# Mutating a minibinder against a Rhodobacterales phage tail protein

The target was a phage tail protein from Rhodobacterales, or possibly one domain of it.

Target sequence: MTVPTLPLHLVGSLERGLVASVTAATSGFTGSQQVQDWGGEWWEFTFEIALTRGRDARRLAAFFAGLGGMRGRFLFCDPSAGRSDLLADPIVSGAGQTGNALVTSGWAPSSPALEAGDFISLGSDTDTRLYQITADAVANGSGAATLKITPRLRSSPLNGAALEIIAPAVLLRLTGPVPTRITRADSHRFSVTAREAL

Starting binder sequence: GETVTWTDDDVTITVTWERDGDDLTVTATLESDGETETKTRTFKVDKDVNVNRGLKLEKNGNIVPLRVFRDADGDPVINMFYYKTKSN

The predicted pose of the binder on its target:
């Protein structure tokens, strides 16, 4: 069973930020009486969804209710992310990689690969992880490039693992209730706060 | 080939796929206000390679990213997202 995808919506505003936990700075770590440094960085998203049709709003409300609060996970693709101008098929080149550099291949030879600010995702379905490129990268004559990424790899990808560069996704879970504001024009606004589910 | 059609008032999205060995060919069409955008991409779905590739359609403020990846059973899956960023 695949992880559900956030249903049809109109994104009115989007905030994205990388959170790093160096101790128990994030709420869950201190409250759990454990120091959690495993994967100690995650993305957090805050976005509003505006719907003008009551049926669509009811479906979206049911989707969030069905997640069971923070227990449910869902996939989200930031509509502003991704390099739709590149059709390369990049892959991870070499297993066992860790840290803030990722060796890749499959780029157009001797050409720019990705630029600082670009996003990629690694993993599939329940293992989806989002990363941002922090420095421009140029592929060598063999189509290989080392990407500088943030956060550091939260899991080590297999050799040959695909990089999703066109529609990078992030696996999220809610961090709280999703308040809904209904206006006189039958406009429904959902305020979503979610974090990457590691 | 399989086909799925999704429709909202002024938007129709059609996704068709056909598998031939290790090749999965996906054709996606986004129709909005009588205008269309169609993209076709062939994905390698060799069981020895992690598939996680995308295709994106954009027309009239409608954005349709698609991902092809493997599910927990190792089968290729097409995951479709739809966003409407503004109504202008």
């Amino acid at each position: 069973m695949t992880v559900p995808t956030l249903p049809l919506h109109l994104v009115g505003s989007l905030e994205r930020g990388l959170v790093a936990s160096v101790t128990a700075a994030t709420s869950g770590f201190t409250g759990s009486q454990q120091v959690q440094d495993w994967g100690g960085e995650w993305w957090e998203f805050t976005f509003e969804i505006a719907l003008t049709r009551g049926r669509d709003a009811r479906r979206l409300a049911a989707f969030f209710a069905g997640l069971g609060g923070m227990r449910g996970r869902f996939l989200f693709c930031d509509p502003s992310a991704g390099r739709s101008d590149l059709l390369a098929d990049p892959i991870v080149s070499g297993a066992g990689q860790t840290g803030n550099a990722l060796v890749t291949s499959g780029w157009a030879p001797s050409s720019p690969a990705l630029e600082a600010g670009d996003f990629i995702s690694l993993g599939s379905d329940t293992d989806t992880r989002l990363y941002q490129i922090t420095a421009d990268a140029v592929a060598n004559g063999s189509g290989a490039a080392t990407l500088k990424i943030t956060p550091r790899l939260r899991s080590s990808p297999l050799n040959g693992a695909a990089l999703e560069i066109i529609a990078p996704a992030v696996l999220l879970r809610l961090t709280g209730p999703v308040p809904t504001r209904i206006t006189r024009a039958d406009s429904h606004r959902f305020s979503v706060t979610a974090r990457e589910a590691l | 080939g399989e086909t799925v059609t999704w429709t909202d008032d002024d938007v129709t999205i059609t996704v068709t796929w056909e598998r031939d060995g290790d090749d999965l060919t996906v054709t996606a069409t986004l129709e909005s206000d009588g205008e269309t955008e169609t993209k076709t991409r062939t994905f390698k779905v060799d069981k020895d390679v992690n598939v996680n590739r995308g295709l994106k359609l954009e027309k009239n403020g409608n954005i349709v990213p698609l991902r092809v990846f493997r599910d927990a059973d190792g089968d290729p899956v097409i995951n479709m997202f739809y966003y409407k960023t503004k109504s202008n």

All structures and mutation effects described here were computed, and none was measured in an experiment.

1. The first mutant carried P76I, in strand 7 of the binder, where the proline had no stable contact with the target. The predicted effect was positive, and this mutant became the incumbent, the design on which further mutations were made. I76 made no lasting contact either, but binder N52 now rested against target S124, and binder K56 and R67 gained hydrogen bonds to the target backbone at P79 and S124. Isoleucine suits a strand better than proline, so it may have steadied the sheet.

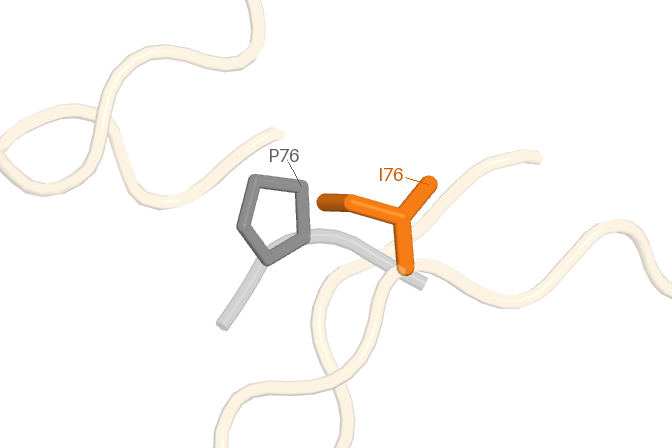
P76I, with no target residue near enough to draw; close-ups show the old side chain in gray, the new one in orange and target residues in blue. In every panel, a dashed line is a polar contact in that particular model; only those that persist from model to model count as bonds in the text.

2. A72M changed a loop residue whose backbone hydrogen-bonded to target D125, and F81K replaced a strand 7 ring lying against target T5, L75, F76 and C77. The calculation strongly disfavored the pair and gave no reliable binding pose. Burying a charge in that largely nonpolar patch was a plausible cause, although the two mutations were not separated.

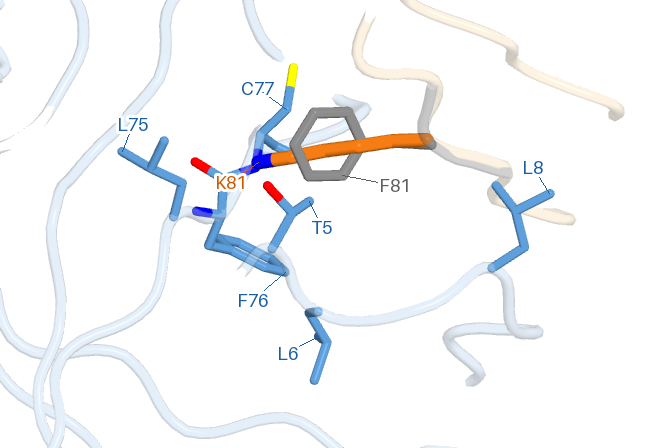
F81K beside target T5, L75, F76 and C77.

3. R41G (strand 4) and R53E (strand 5) removed two binder arginines that formed salt bridges with target D89. Binder R53 also hydrogen-bonded to the target backbone at D89, P90 and L163. This was a far poorer predicted binder than the incumbent and could not be placed with confidence. Glutamate cannot donate those hydrogen bonds and was probably repelled by D89.

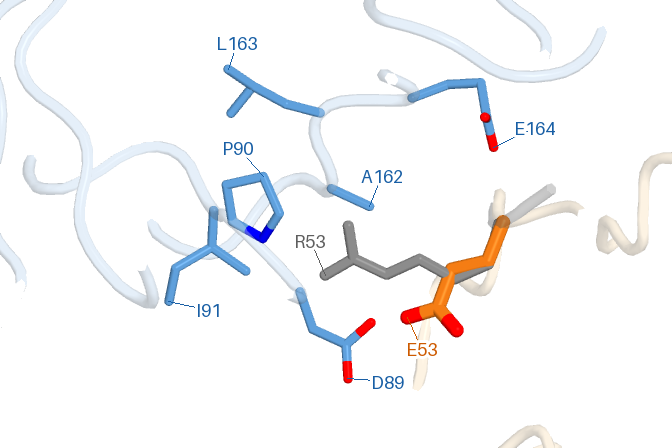
R53E near target D89, P90, A162 and L163.

4. V77Y enlarged a strand 7 residue that only grazed target T2. The mutation was expected to hurt. The tyrosine settled against T2, and binder R53 gained a backbone hydrogen bond to target E164, but contacts from binder N52, R67 and A72 to target S124 and D125 disappeared. Those losses may have outweighed the gains.

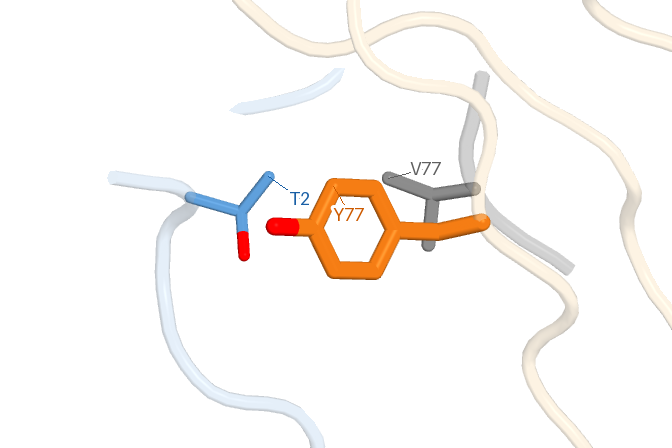
V77Y next to target T2.

5. P65L and R67K both lay in strand 6. The proline had touched target C77, while the arginine touched target A169 and hydrogen-bonded to the backbone of S124. The calculation favored this mutant, which became the incumbent. L65 lay against target P79 and A167. K67 contacted target C77, A167 and A169, hydrogen-bonded to the A167 backbone and formed a salt bridge with E164. Elsewhere a few contacts were lost, while binder N50 reached target A161 and A162. The nonpolar packing, the new charge pair or both could have supplied the gain.

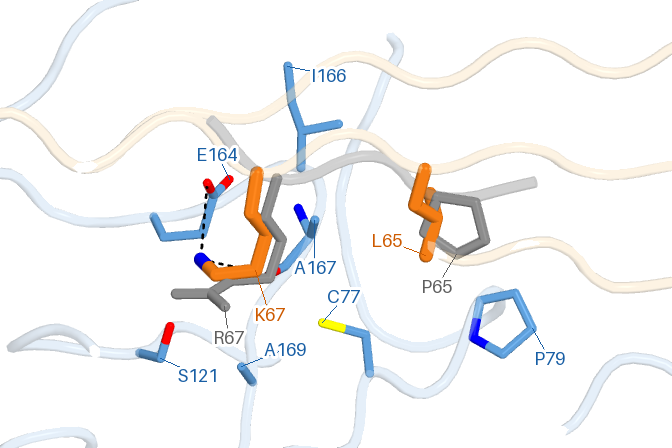
P65L and R67K with target C77, P79, E164, A167 and A169.

6. K56I replaced a strand 5 lysine that touched target S84 and hydrogen-bonded to the backbone of P79, and F81M replaced the ring on target T5, F76 and C77. The predicted effect was strongly negative, with no dependable pose. Isoleucine lacks a side-chain hydrogen-bond donor, and methionine may have filled the patch less well than a flat ring.

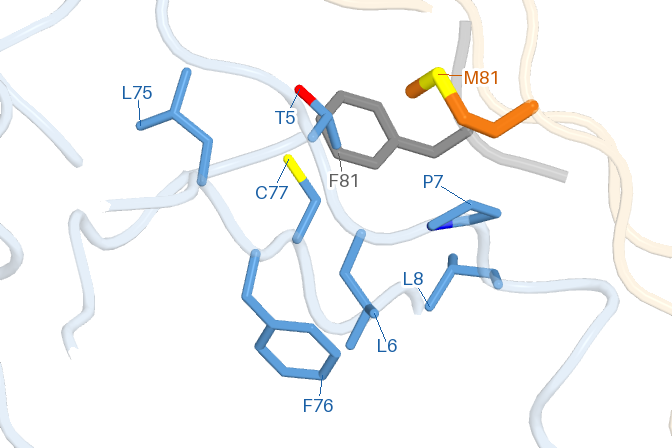
F81M among target T5, L75, F76 and C77.

7. D8K reversed a strand 1 charge that sat near the similarly charged target D56. It came with N50F, at a loop residue that touched target A161 and hydrogen-bonded to the A162 backbone. Together they were expected to hurt badly, and no trustworthy complex emerged. Losing the small polar side chain at binder position 50 may have outweighed any relief of repulsion, though K8 could also have been at fault.

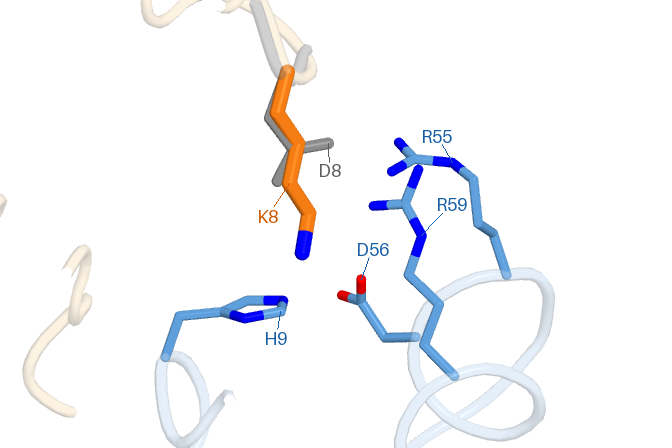
D8K with target H9, R55, D56 and R59.

8. L55W and L65F put aromatic rings in strands 5 and 6, where L55 had just brushed target I166 and L65 lay on target P79 and A167. The mutant was heavily disfavored by the calculation. Its pose was unresolved, so crowding by the larger side chains remained only a guess.

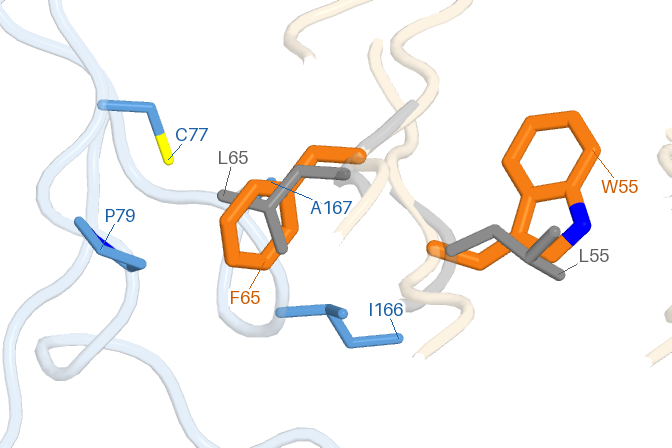
L55W and L65F near target P79, I166 and A167.

9. R53I alone removed the binder arginine that paired with target D89, touched P90 and A162, and hydrogen-bonded to the surrounding backbone. The result was a poorer predicted binder. It adopted a different pose, with I53 only skimming target L87 and I166, which suggested that the arginine's polar network had held the original orientation.

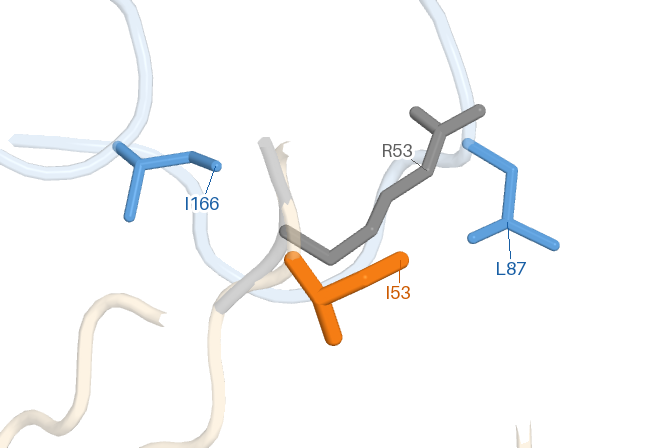
R53I with target L87 and I166.

10. R41K and L65V shortened two binder side chains, one salt-bridged to target D89 and the other resting on target P79 and A167. Although both mutations were conservative, the predicted effect was sharply negative and no pose could be trusted. Reach may have mattered at either site, beyond charge or hydrophobicity.

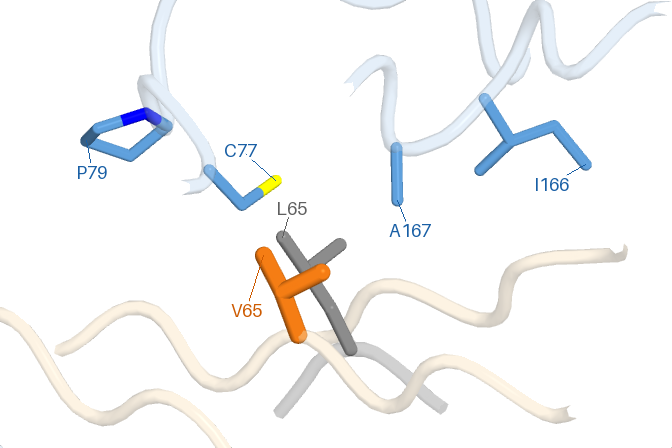
L65V beside target C77, P79, I166 and A167.

11. N52P and R53M changed neighbors in strand 5. The asparagine had hydrogen-bonded to the backbone of target G123, and the arginine engaged target D89, P90, A162 and L163. This mutant was a much poorer predicted binder, without a credible pose. Neither new side chain could donate the old hydrogen bonds, and proline may also have distorted the strand.

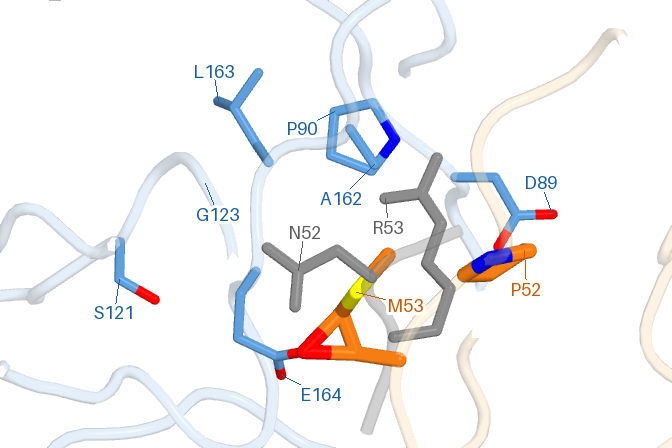
N52P and R53M near target D89, P90, G123 and L163.

12. R41V and N50V put valines in place of binder residues that contacted target D89 and target A161 and A162, respectively. The calculation disfavored them. In a shifted pose, V41 had no stable contact and V50 touched D89, while binder R53 lost its packing and backbone hydrogen bond there and binder N52 lost its bond to target G123. New contacts with target L87 and I166 apparently did not compensate.

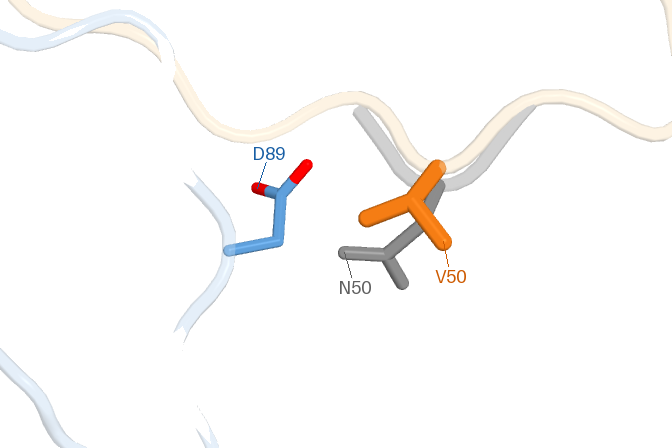
N50V next to target D89.

13. F43I altered a strand 4 residue with no persistent target contact, and N50D altered the loop residue at target A161 and A162. The pair was expected to help and was carried forward in the new incumbent. I43 gained no contact and D50 kept the asparagine's, so the contacts did not explain the improvement.

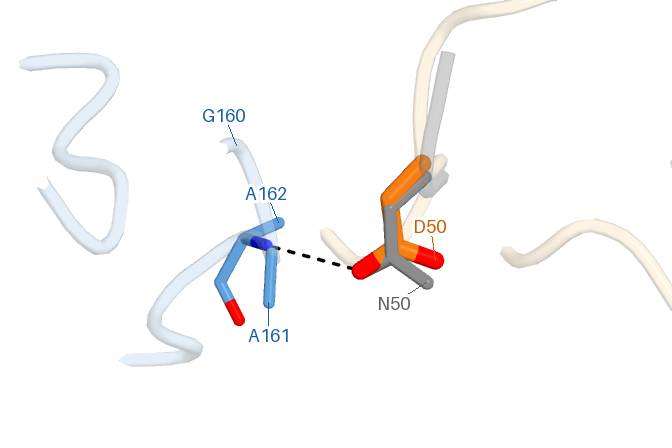
N50D with target G160, A161 and A162.

14. D50F replaced the aspartate at target A161 and A162, and F69T replaced a strand 6 ring leaning on target S124. The predicted effect was large and negative. The binder took a different pose in which neither new residue held a contact. This fitted a preference for a small polar residue at binder position 50, but F69T may have contributed.

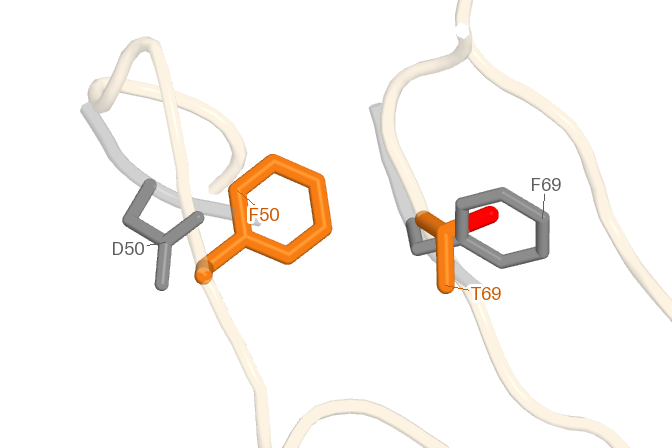
D50F and F69T, with no target residue close enough to draw.

15. D46S changed a binder loop residue that had no regular contact with the target. The predicted effect was about neutral, and the incumbent was retained. The pose shifted, but serine formed no steady contact either, which probably explained the indifference.

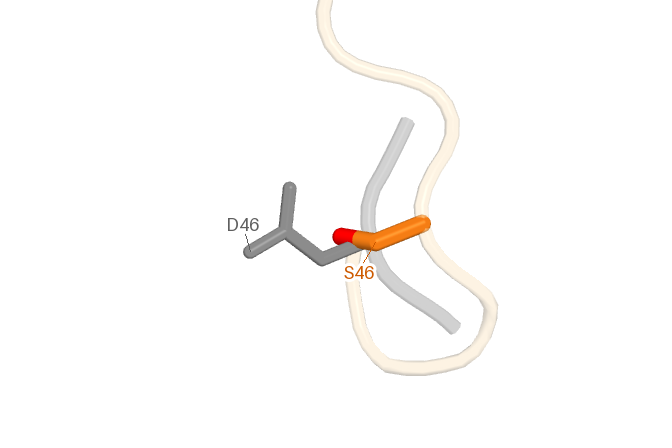
D46S, with no target residue within drawing range.

16. R53I was made again, now in the incumbent carrying I43 and D50, where the arginine still engaged target D89, P90, A162 and L163. It was strongly disfavored by the calculation, and this time no reliable pose remained. As a single mutation, it reinforced the inference that this arginine anchored the interface.

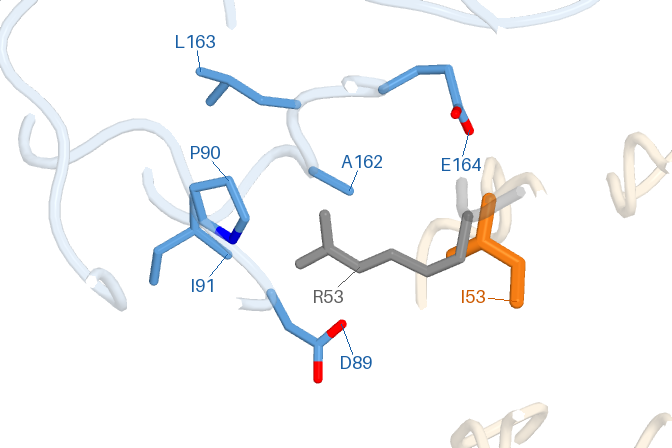
R53I among target D89, P90, A162 and L163.

17. R41K and R53G changed both binder partners of target D89, with R41 by now also hydrogen-bonding to the backbone of target A88. They were expected to hurt severely, and the binder's placement became uncertain. Glycine removed the whole side-chain network at position 53, which a lysine at 41 presumably could not replace.

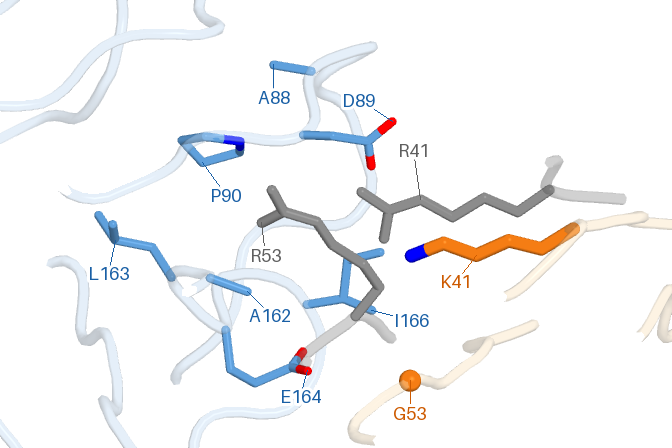
R41K and R53G near target A88, D89, P90 and L163.

The best design was mutant 13, carrying F43I, N50D, P65L, R67K and P76I. It was a far better predicted binder than the starting design, and its interface was modelled with confidence.

Final binder sequence: GETVTWTDDDVTITVTWERDGDDLTVTATLESDGETETKTRTIKVDKDVDVNRGLKLEKNGNIVLLKVFRDADGDIVINMFYYKTKSN

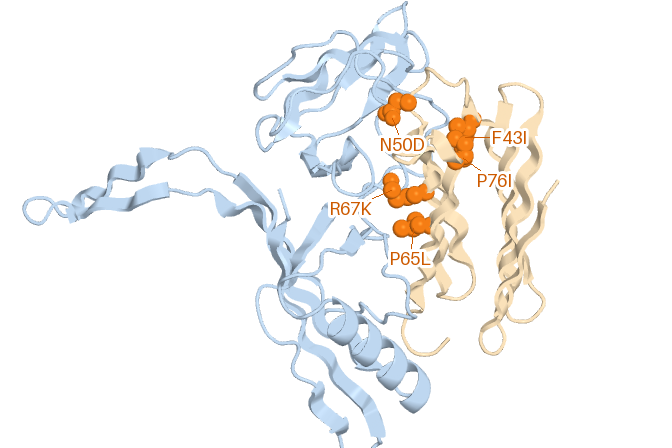
The final complex, with the target in pale blue, the binder in pale orange and side chains that differ from the start as orange spheres.

Against this target, the predictions most clearly favored arginine at binder position 53, pairing with target D89 and donating hydrogen bonds to the nearby backbone. Around it, favored designs had a second arginine at 41, a small polar residue at 50, asparagine at 52 and lysine at 56. In strand 6 they combined leucine at 65, on target P79 and A167, with lysine at 67, paired with target E164, and kept phenylalanine at 69. Phenylalanine at binder position 81 covered target T5, L75 and C77, and isoleucine was preferred to proline at binder position 76 without direct contact.

The predictions argued against replacing binder R53 or putting tyrosine at 77. They also disfavored mutants with hydrophobic residues at 50, a larger or smaller replacement for L65, or substitutes for R41 or F81, although these were only tried alongside other mutations and their individual effects remained uncertain.